User: The target is an SRPBCC family protein from Candidatus Manganitrophaceae bacterium, possibly just one domain of it, and the binder is a 77-residue minibinder.

Target: MNSHTRTVTIQAEWKKVYDFLANPANLPKWAICFCQDIKHDANDWIVTTPMGEMKIRYDTDAERGLIDFYYGPDSNPAFTRVVPNGPEGTKYIFTFFQGPEIPDEVFAEQIKGLKTELSVLKDLMEN

Starting design: SPEIERYKRKFFRAYARVVRLRIRVAEAEIRGGEEAARELARLERELERARRGRRAIGRKLRRLGPEAYERLLRALQ

The predicted pose of the binder on its target:
Amino acid sequence: MNSHTRTVTIQAEWKKVYDFLANPANLPKWAICFCQDIKHDANDWIVTTPMGEMKIRYDTDAERGLIDFYYGPDSNPAFTRVVPNGPEGTKYIFTFFQGPEIPDEVFAEQIKGLKTELSVLKDLMEN
Amino acid sequence: SPEIERYKRKFFRAYARVVRLRIRVAEAEIRGGEEAARELARLERELERARRGRRAIGRKLRRLGPEAYERLLRALQ
């Protein structure tokens, strides 16, 4: 199983960054390659992605800076951490995994998408 | 099935195109300005066409091989 970890350093207070990321309504504002749209339907969050619609579940622990994403019917994970980088800074750490049917070249495109998404997040938080 | 495999490849190419267009949109939004605004208008039209194309390929793949299509969706990140 192949995986990829990428980080971004953000010049913004970590609680601000955490609160933004922990709110599912904000997903389309930064995860623009993955999330075309998100809606709350009954007790579920439903994302529209380039692959189709799927459920996404957030598992969060603000005290530890944890935001884990579980998406699709198999609850595929992305493990993320928001940590302080000094009193006015944040490091965001994002790990995700190559799905079993995903070709290597498609996984490479997903990695490029994540890089762009983390840049978008940085720009949003630092404005 | 060769046809199912052919449409799986088409599906992934369409997916990748959507991702690349989203990246270009983000880059243009960050640059800003009048030239970027015109580029964004073109990119948004291309993106909508790409999304429609990806959906059409998905529907065809679902008809050809419902189990293969379901397995593909379950393997999403």

How does the binder sit?

Model: All structures and outcomes here are computed predictions, with no assay behind them. The binder's first helix lays Phe11, Tyr15 and Val18 against the target's Pro50–Met51 loop, Phe12 against Ile102, Pro103 and Val106, and Arg22 against Ile32 and Cys33. Its second helix reaches the target's Gln36 and Pro50. Near its C-terminus, Arg71 and Arg74 form salt bridges with the target's Glu101 and Asp74, respectively. Each new design is compared with the working design, the best so far.

User: What do L73E and L76M do?

Model: The score is about level, so the working design stays. Binder Leu73 only grazes the target's Met51, and glutamate makes no lasting contact. Binder Met76 keeps the packing on Met51 and adds Ile102, without a net benefit.

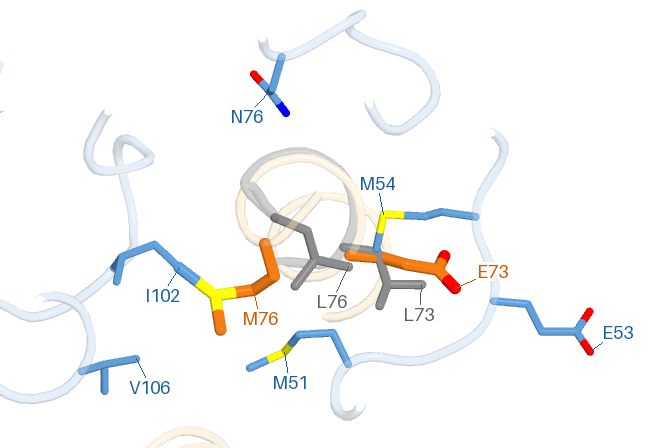
L76M and L73E near the target's Met51 and Ile102, with old side chains gray, new ones orange and target residues blue. Throughout, dashed lines are the polar contacts of just the one model drawn; the text goes by what most predictions agree on, which may be fewer bonds.

User: What about R22L with R74G?

Model: This design is predicted to bind far worse and cannot be placed reliably. Binder Arg22 donates a hydrogen bond to the backbone of target Ile32, which leucine's side chain cannot do. Glycine leaves no side chain to meet the target's Pro73 and Asp74. Either loss could matter.

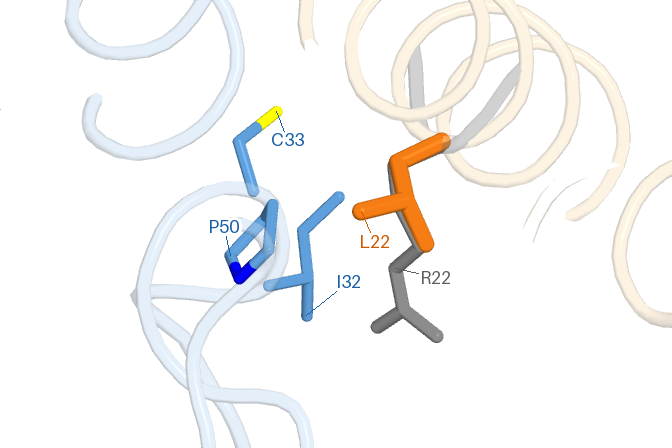
R22L laid onto the earlier pose, by the target's Ile32 and Cys33.

User: And F11R with R74Q?

Model: It is far inferior by the score, with no trustworthy pose. Binder position 11 puts a charge where a ring lay against the target's nonpolar Met51, plausibly a poor match, while position 74 loses its charge opposite Asp74.

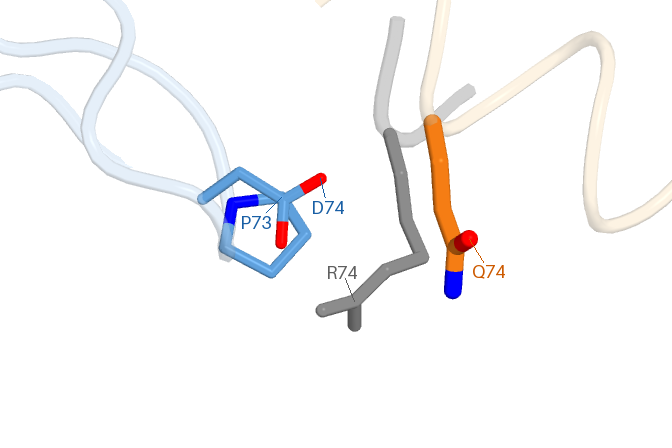
R74Q beside the target's Pro73 and Asp74.

User: How do R22E and R71I fare?

Model: Together they are predicted to bind much worse, and the placement is uncertain. Glutamate cannot donate binder Arg22's hydrogen bond, and isoleucine cannot form Arg71's salt bridge to target Glu101.

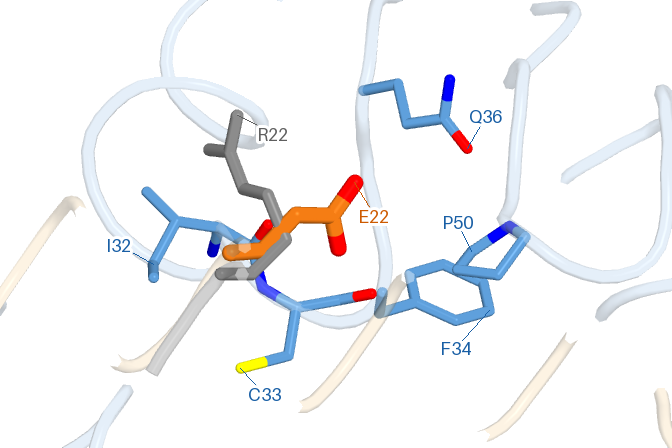
R22E laid onto the earlier pose, near the target's Ile32, Cys33 and Gln36.

User: Suppose the replacements are F12V and R74M.

Model: The design is far inferior by the score, and no dependable complex emerges. Valine is probably too short to span the target's Ile102, Pro103 and Val106 as binder Phe12 does, though the methionine's part cannot be separated out.

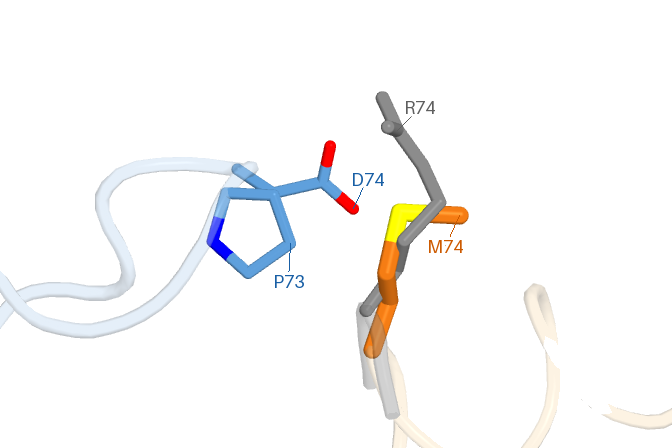
R74M next to the target's Pro73 and Asp74.

User: What happens with R71M and R74I?

Model: This one is predicted to bind worse. Binder Met71 lets go of target Glu101. Binder Ile74 still rests on the target's Pro73 and Asp74 and keeps a backbone hydrogen bond to Asn76. Both arginines' salt bridges are gone, which may account for the decline.

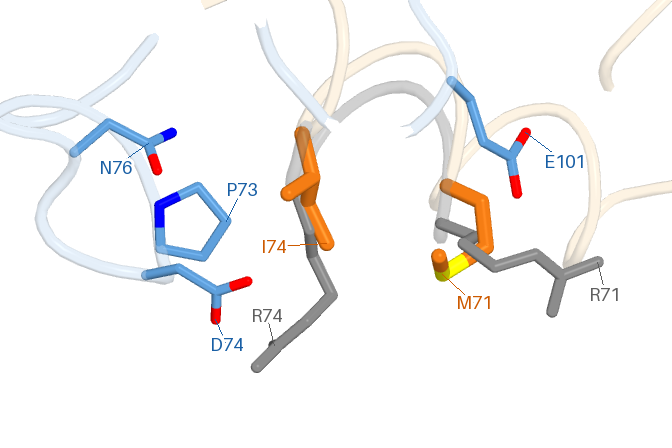
R74I and R71M with the target's Pro73, Asp74, Asn76 and Glu101.

User: And alanine at two positions, F12A and R74A?

Model: By the score it is greatly inferior, and its pose is unresolved. A methyl group offers little surface to either the target's Ile102–Val106 patch or its Pro73, so lost packing is a likely cause.

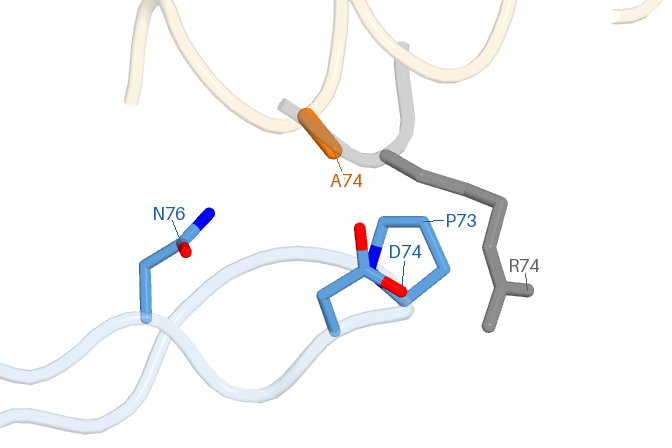
R74A by the target's Pro73, Asp74 and Asn76.

User: What if F12A comes with I23R?

Model: That pair is predicted to bind worse. Binder Ala12 reaches only target Pro103. Arg23 forms a salt bridge with the target's Glu109 but sits near the like charge of Lys112, and gives up isoleucine's contacts with Gly113 and Thr116. The binder shifts, making some new contacts while Phe11 leaves target Met51, and Tyr15 and Val18 leave Pro50.

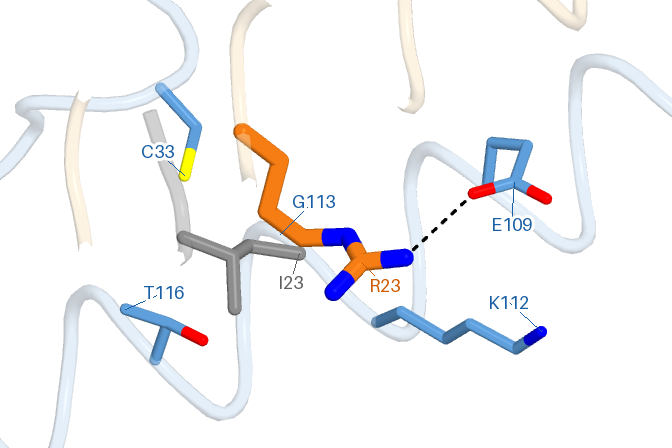
I23R among the target's Cys33, Glu109 and Lys112.

User: How about F12Y and V18L?

Model: The result is inferior by the score. Neither new side chain stays in touch with the target, and binder Lys8 and Arg20 lose target Glu101 and Glu109. The added hydroxyl or the larger leucine may fit poorly on these nonpolar surfaces.

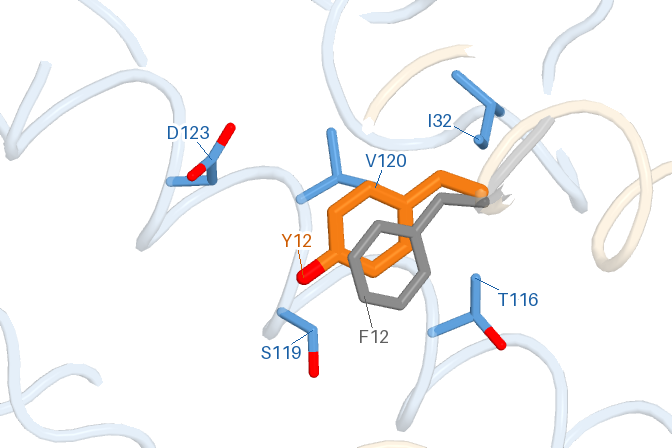
F12Y with the old binder laid onto the new pose, showing the target's Ile32, Thr116 and Val120.

User: What comes of Y15F with L76I?

Model: The design is predicted to bind far worse, with no convincing placement. Binder position 15 loses the hydroxyl that can hydrogen-bond to target Gln110, and position 76, beside target Met51, changes shape. Such modest changes do not readily explain so large a drop.

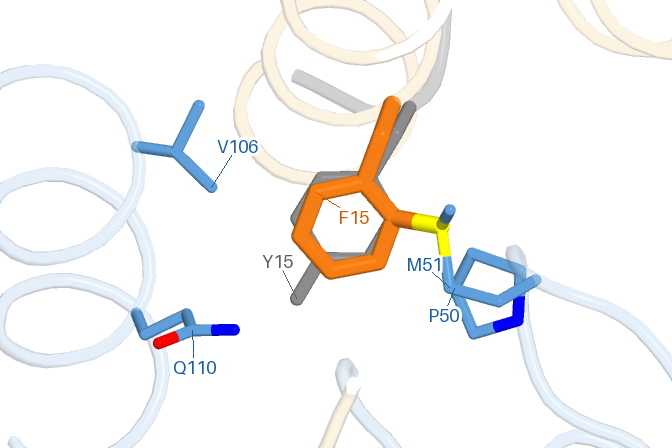
Y15F amid the target's Pro50, Met51, Val106 and Gln110.

User: And R20K with R22Y?

Model: This is much inferior by the score, and the binder's position is unclear. Lysine preserves the charge near target Glu109, whereas tyrosine swaps a flexible cation for a rigid ring beside Ile32 and Cys33. That makes R22Y the likelier cause, though it is not isolated.

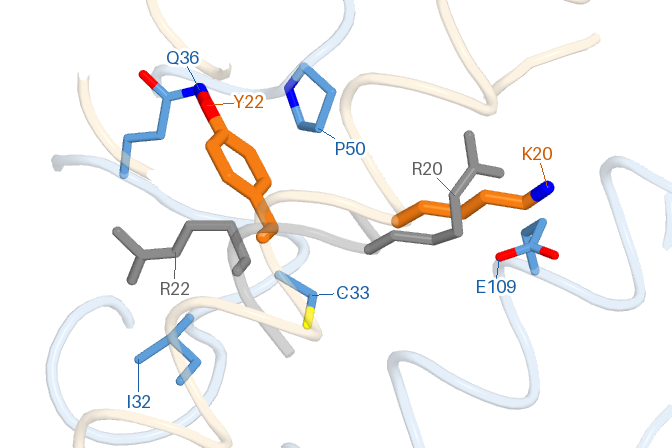
R22Y and R20K near the target's Ile32, Cys33 and Glu109.

User: What do R74Y and L76V give?

Model: They give a design that is predicted to bind better, and it becomes the working design. Binder Tyr74 keeps the packing on target Pro73 and Asp74 and the backbone bond to Asn76, while Val76 still meets Met51. Binder Arg54 and Gln77 gain packing on target Pro50 and Phe34. The salt bridge to Asp74 is thus dispensable here, perhaps because a ring stacks well on proline.

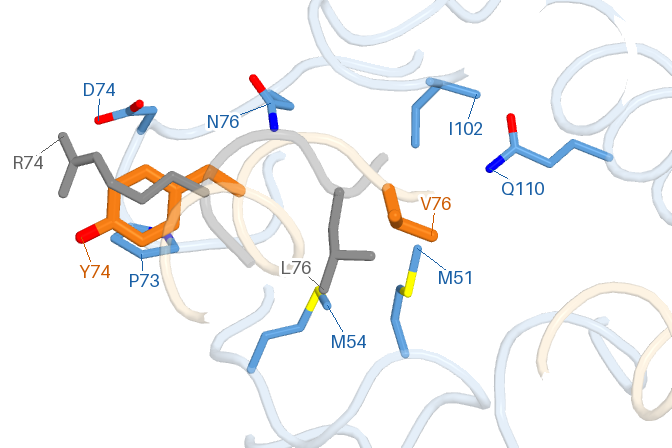
L76V and R74Y with the target's Met51, Pro73 and Asp74.

User: From there, what about A75Q and V76Y?

Model: This design is superior by the score, and both replacements carry forward. Binder Gln75 keeps alanine's contacts with target Gly99 and Ile102 and adds a hydrogen bond to the backbone of Glu101. Binder Tyr76 trades target Met51 for Phe34 and Met54, good partners for an aromatic ring. The longer reach of these side chains may outweigh a few contacts lost elsewhere.

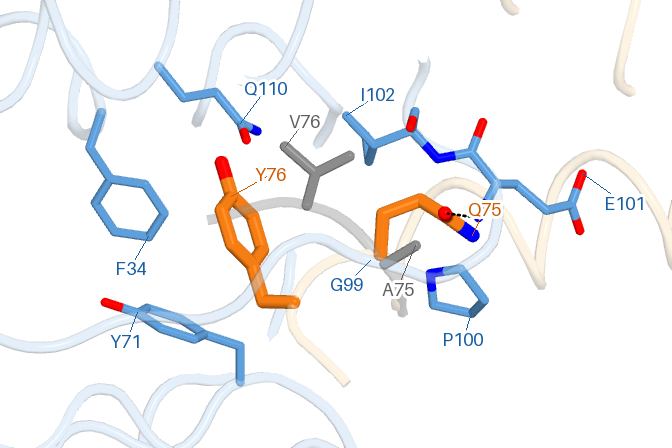
V76Y and A75Q with the old binder laid onto the new pose, by the target's Phe34, Glu101 and Ile102.

User: How does F12T with I23N compare?

Model: It is predicted to bind far worse. Binder Thr12 retains only target Pro103. Asn23 hydrogen-bonds to the target's Glu109 but abandons Cys33, Lys112 and Gly113. The pose moves, and binder Tyr15 and Arg22 lose packing on target Gln110 and Ile32. The new polar bonds seem a poor exchange for nonpolar cover.

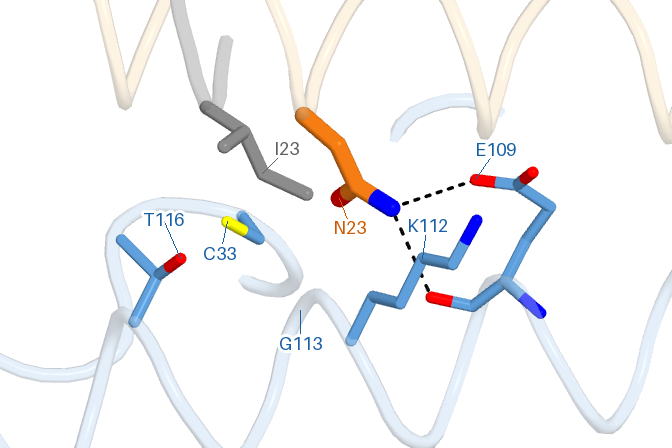
I23N near the target's Cys33, Glu109 and Lys112.

User: And K8L with R22Q?

Model: The score marks it as far inferior. Binder Leu8 forfeits the salt bridge to target Glu101. Gln22 touches the target's Cys33 and hydrogen-bonds to the Ile32 backbone, yet no longer packs against Ile32. Binder residues 75 to 77 also shed contacts. A hydrogen bond at position 22 does not rescue this pair.

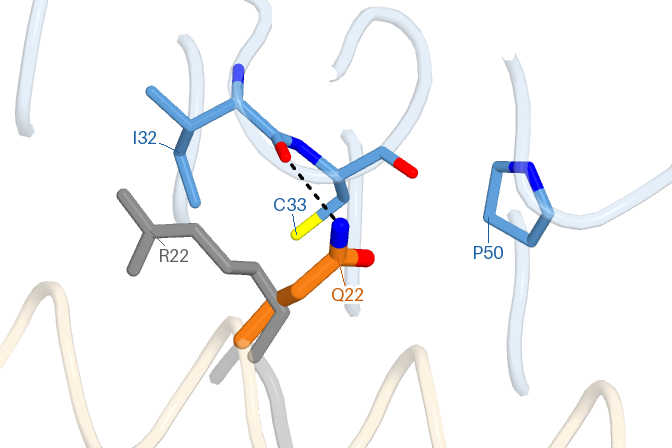
R22Q beside the target's Ile32 and Cys33.

User: What about Y15F with I30D?

Model: This design is predicted to bind much worse. Binder Phe15 keeps the ring's packing but loses the hydrogen bond to target Gln110. Binder Ile30 had no stable contact, and aspartate there brings a negative charge near the target's Asp123. Repulsion, the missing hydroxyl or both could be responsible.

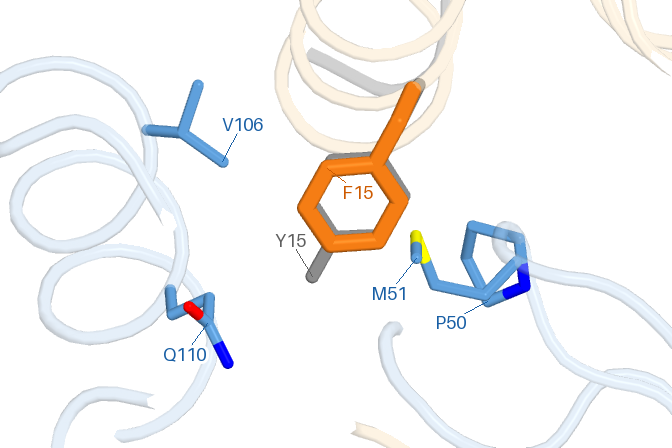
Y15F against the target's Pro50, Met51, Val106 and Gln110.

User: What is the effect of F11L and A16I?

Model: The pair is superior by the score and enters the working design. Binder Leu11 maintains the contact with target Met51. Ala16 only brushed the target's Glu109, whereas Ile16 lies against Glu105, Val106 and Glu109, plausibly filling a gap between the helices. Neighbouring contacts rearrange, and binder Tyr15 loses its hydrogen bond to target Gln110, so that bond is not indispensable.

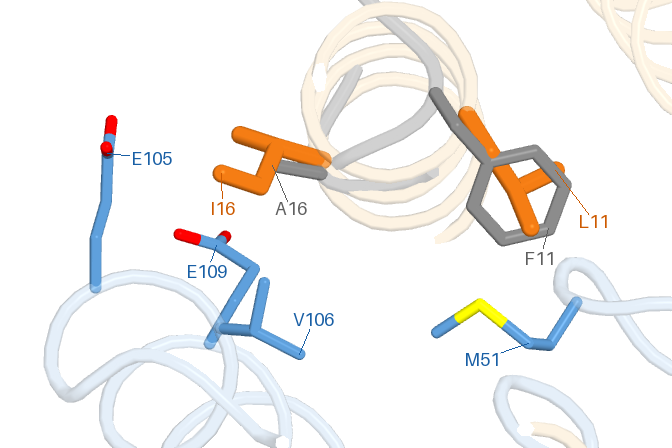
A16I and F11L with the target's Met51, Glu105, Val106 and Glu109.

User: And L73R with Q77P?

Model: It is predicted to bind far worse, so neither replacement is kept. Binder Leu73 by now covers target Met51, Gly52 and Met54, and arginine keeps only Met51 while bonding to the Glu53 backbone. Binder Pro77 still packs on target Tyr71 and Phe96 but, lacking a donor, loses glutamine's hydrogen bonds to the Asn76 and Phe97 backbones. Either change could be costly.

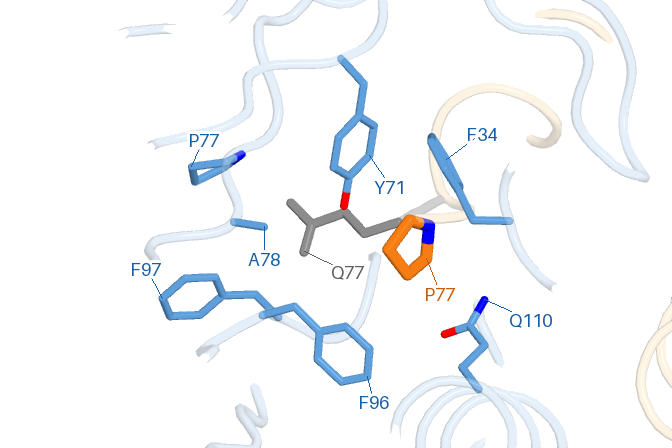
Q77P among the target's Tyr71, Phe96, Phe97 and Gln110.

User: Which design is best overall?

Model: The one carrying F11L, A16I, R74Y, A75Q and L76Y. It is predicted to bind far better than the start, and its modelled interface is confident.

Final design: SPEIERYKRKLFRAYIRVVRLRIRVAEAEIRGGEEAARELARLERELERARRGRRAIGRKLRRLGPEAYERLLYQYQ

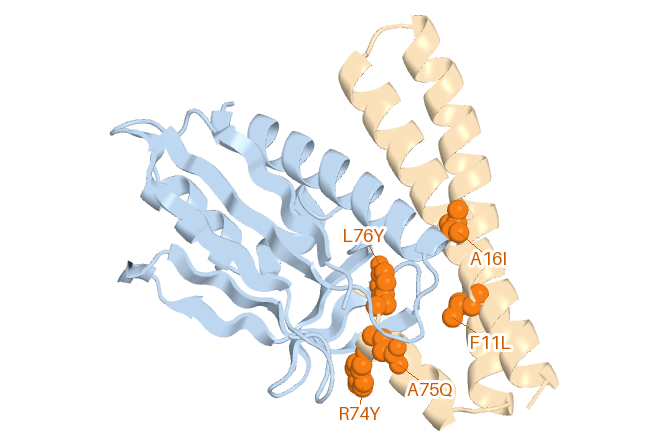
The final complex, with the target pale blue, the binder pale orange and side chains that differ from the start as orange spheres.

User: What does this target want from a binder?

Model: The predictions favor a largely nonpolar face on the binder's first helix: Leu11, Phe12, Tyr15, Ile16, Val18 and Val19 against the target's Pro50–Met51 loop and its helix around Val106, with Ile23 on Cys33 and Lys112. Long cations border that face, with binder Lys8 at target Glu101, Arg20 at Glu109 and Arg22 along Ile32 and Cys33.

At the binder's C-terminus they favor leucine at 73 over target Met51 and Met54, an aromatic ring at 74 on Pro73 and another at 76 by Phe34 and Met54. Glutamines at 75 and 77 supply hydrogen bonds to the target's backbone.

They argue against replacing binder Phe12, Tyr15, Arg22 or Ile23, since every design that does so is inferior by the score. They also discourage arginine at 11, proline at 77 and an acid near the target's Asp123. Because the replacements all come in pairs, these preferences are inferences, best supported where several designs agree.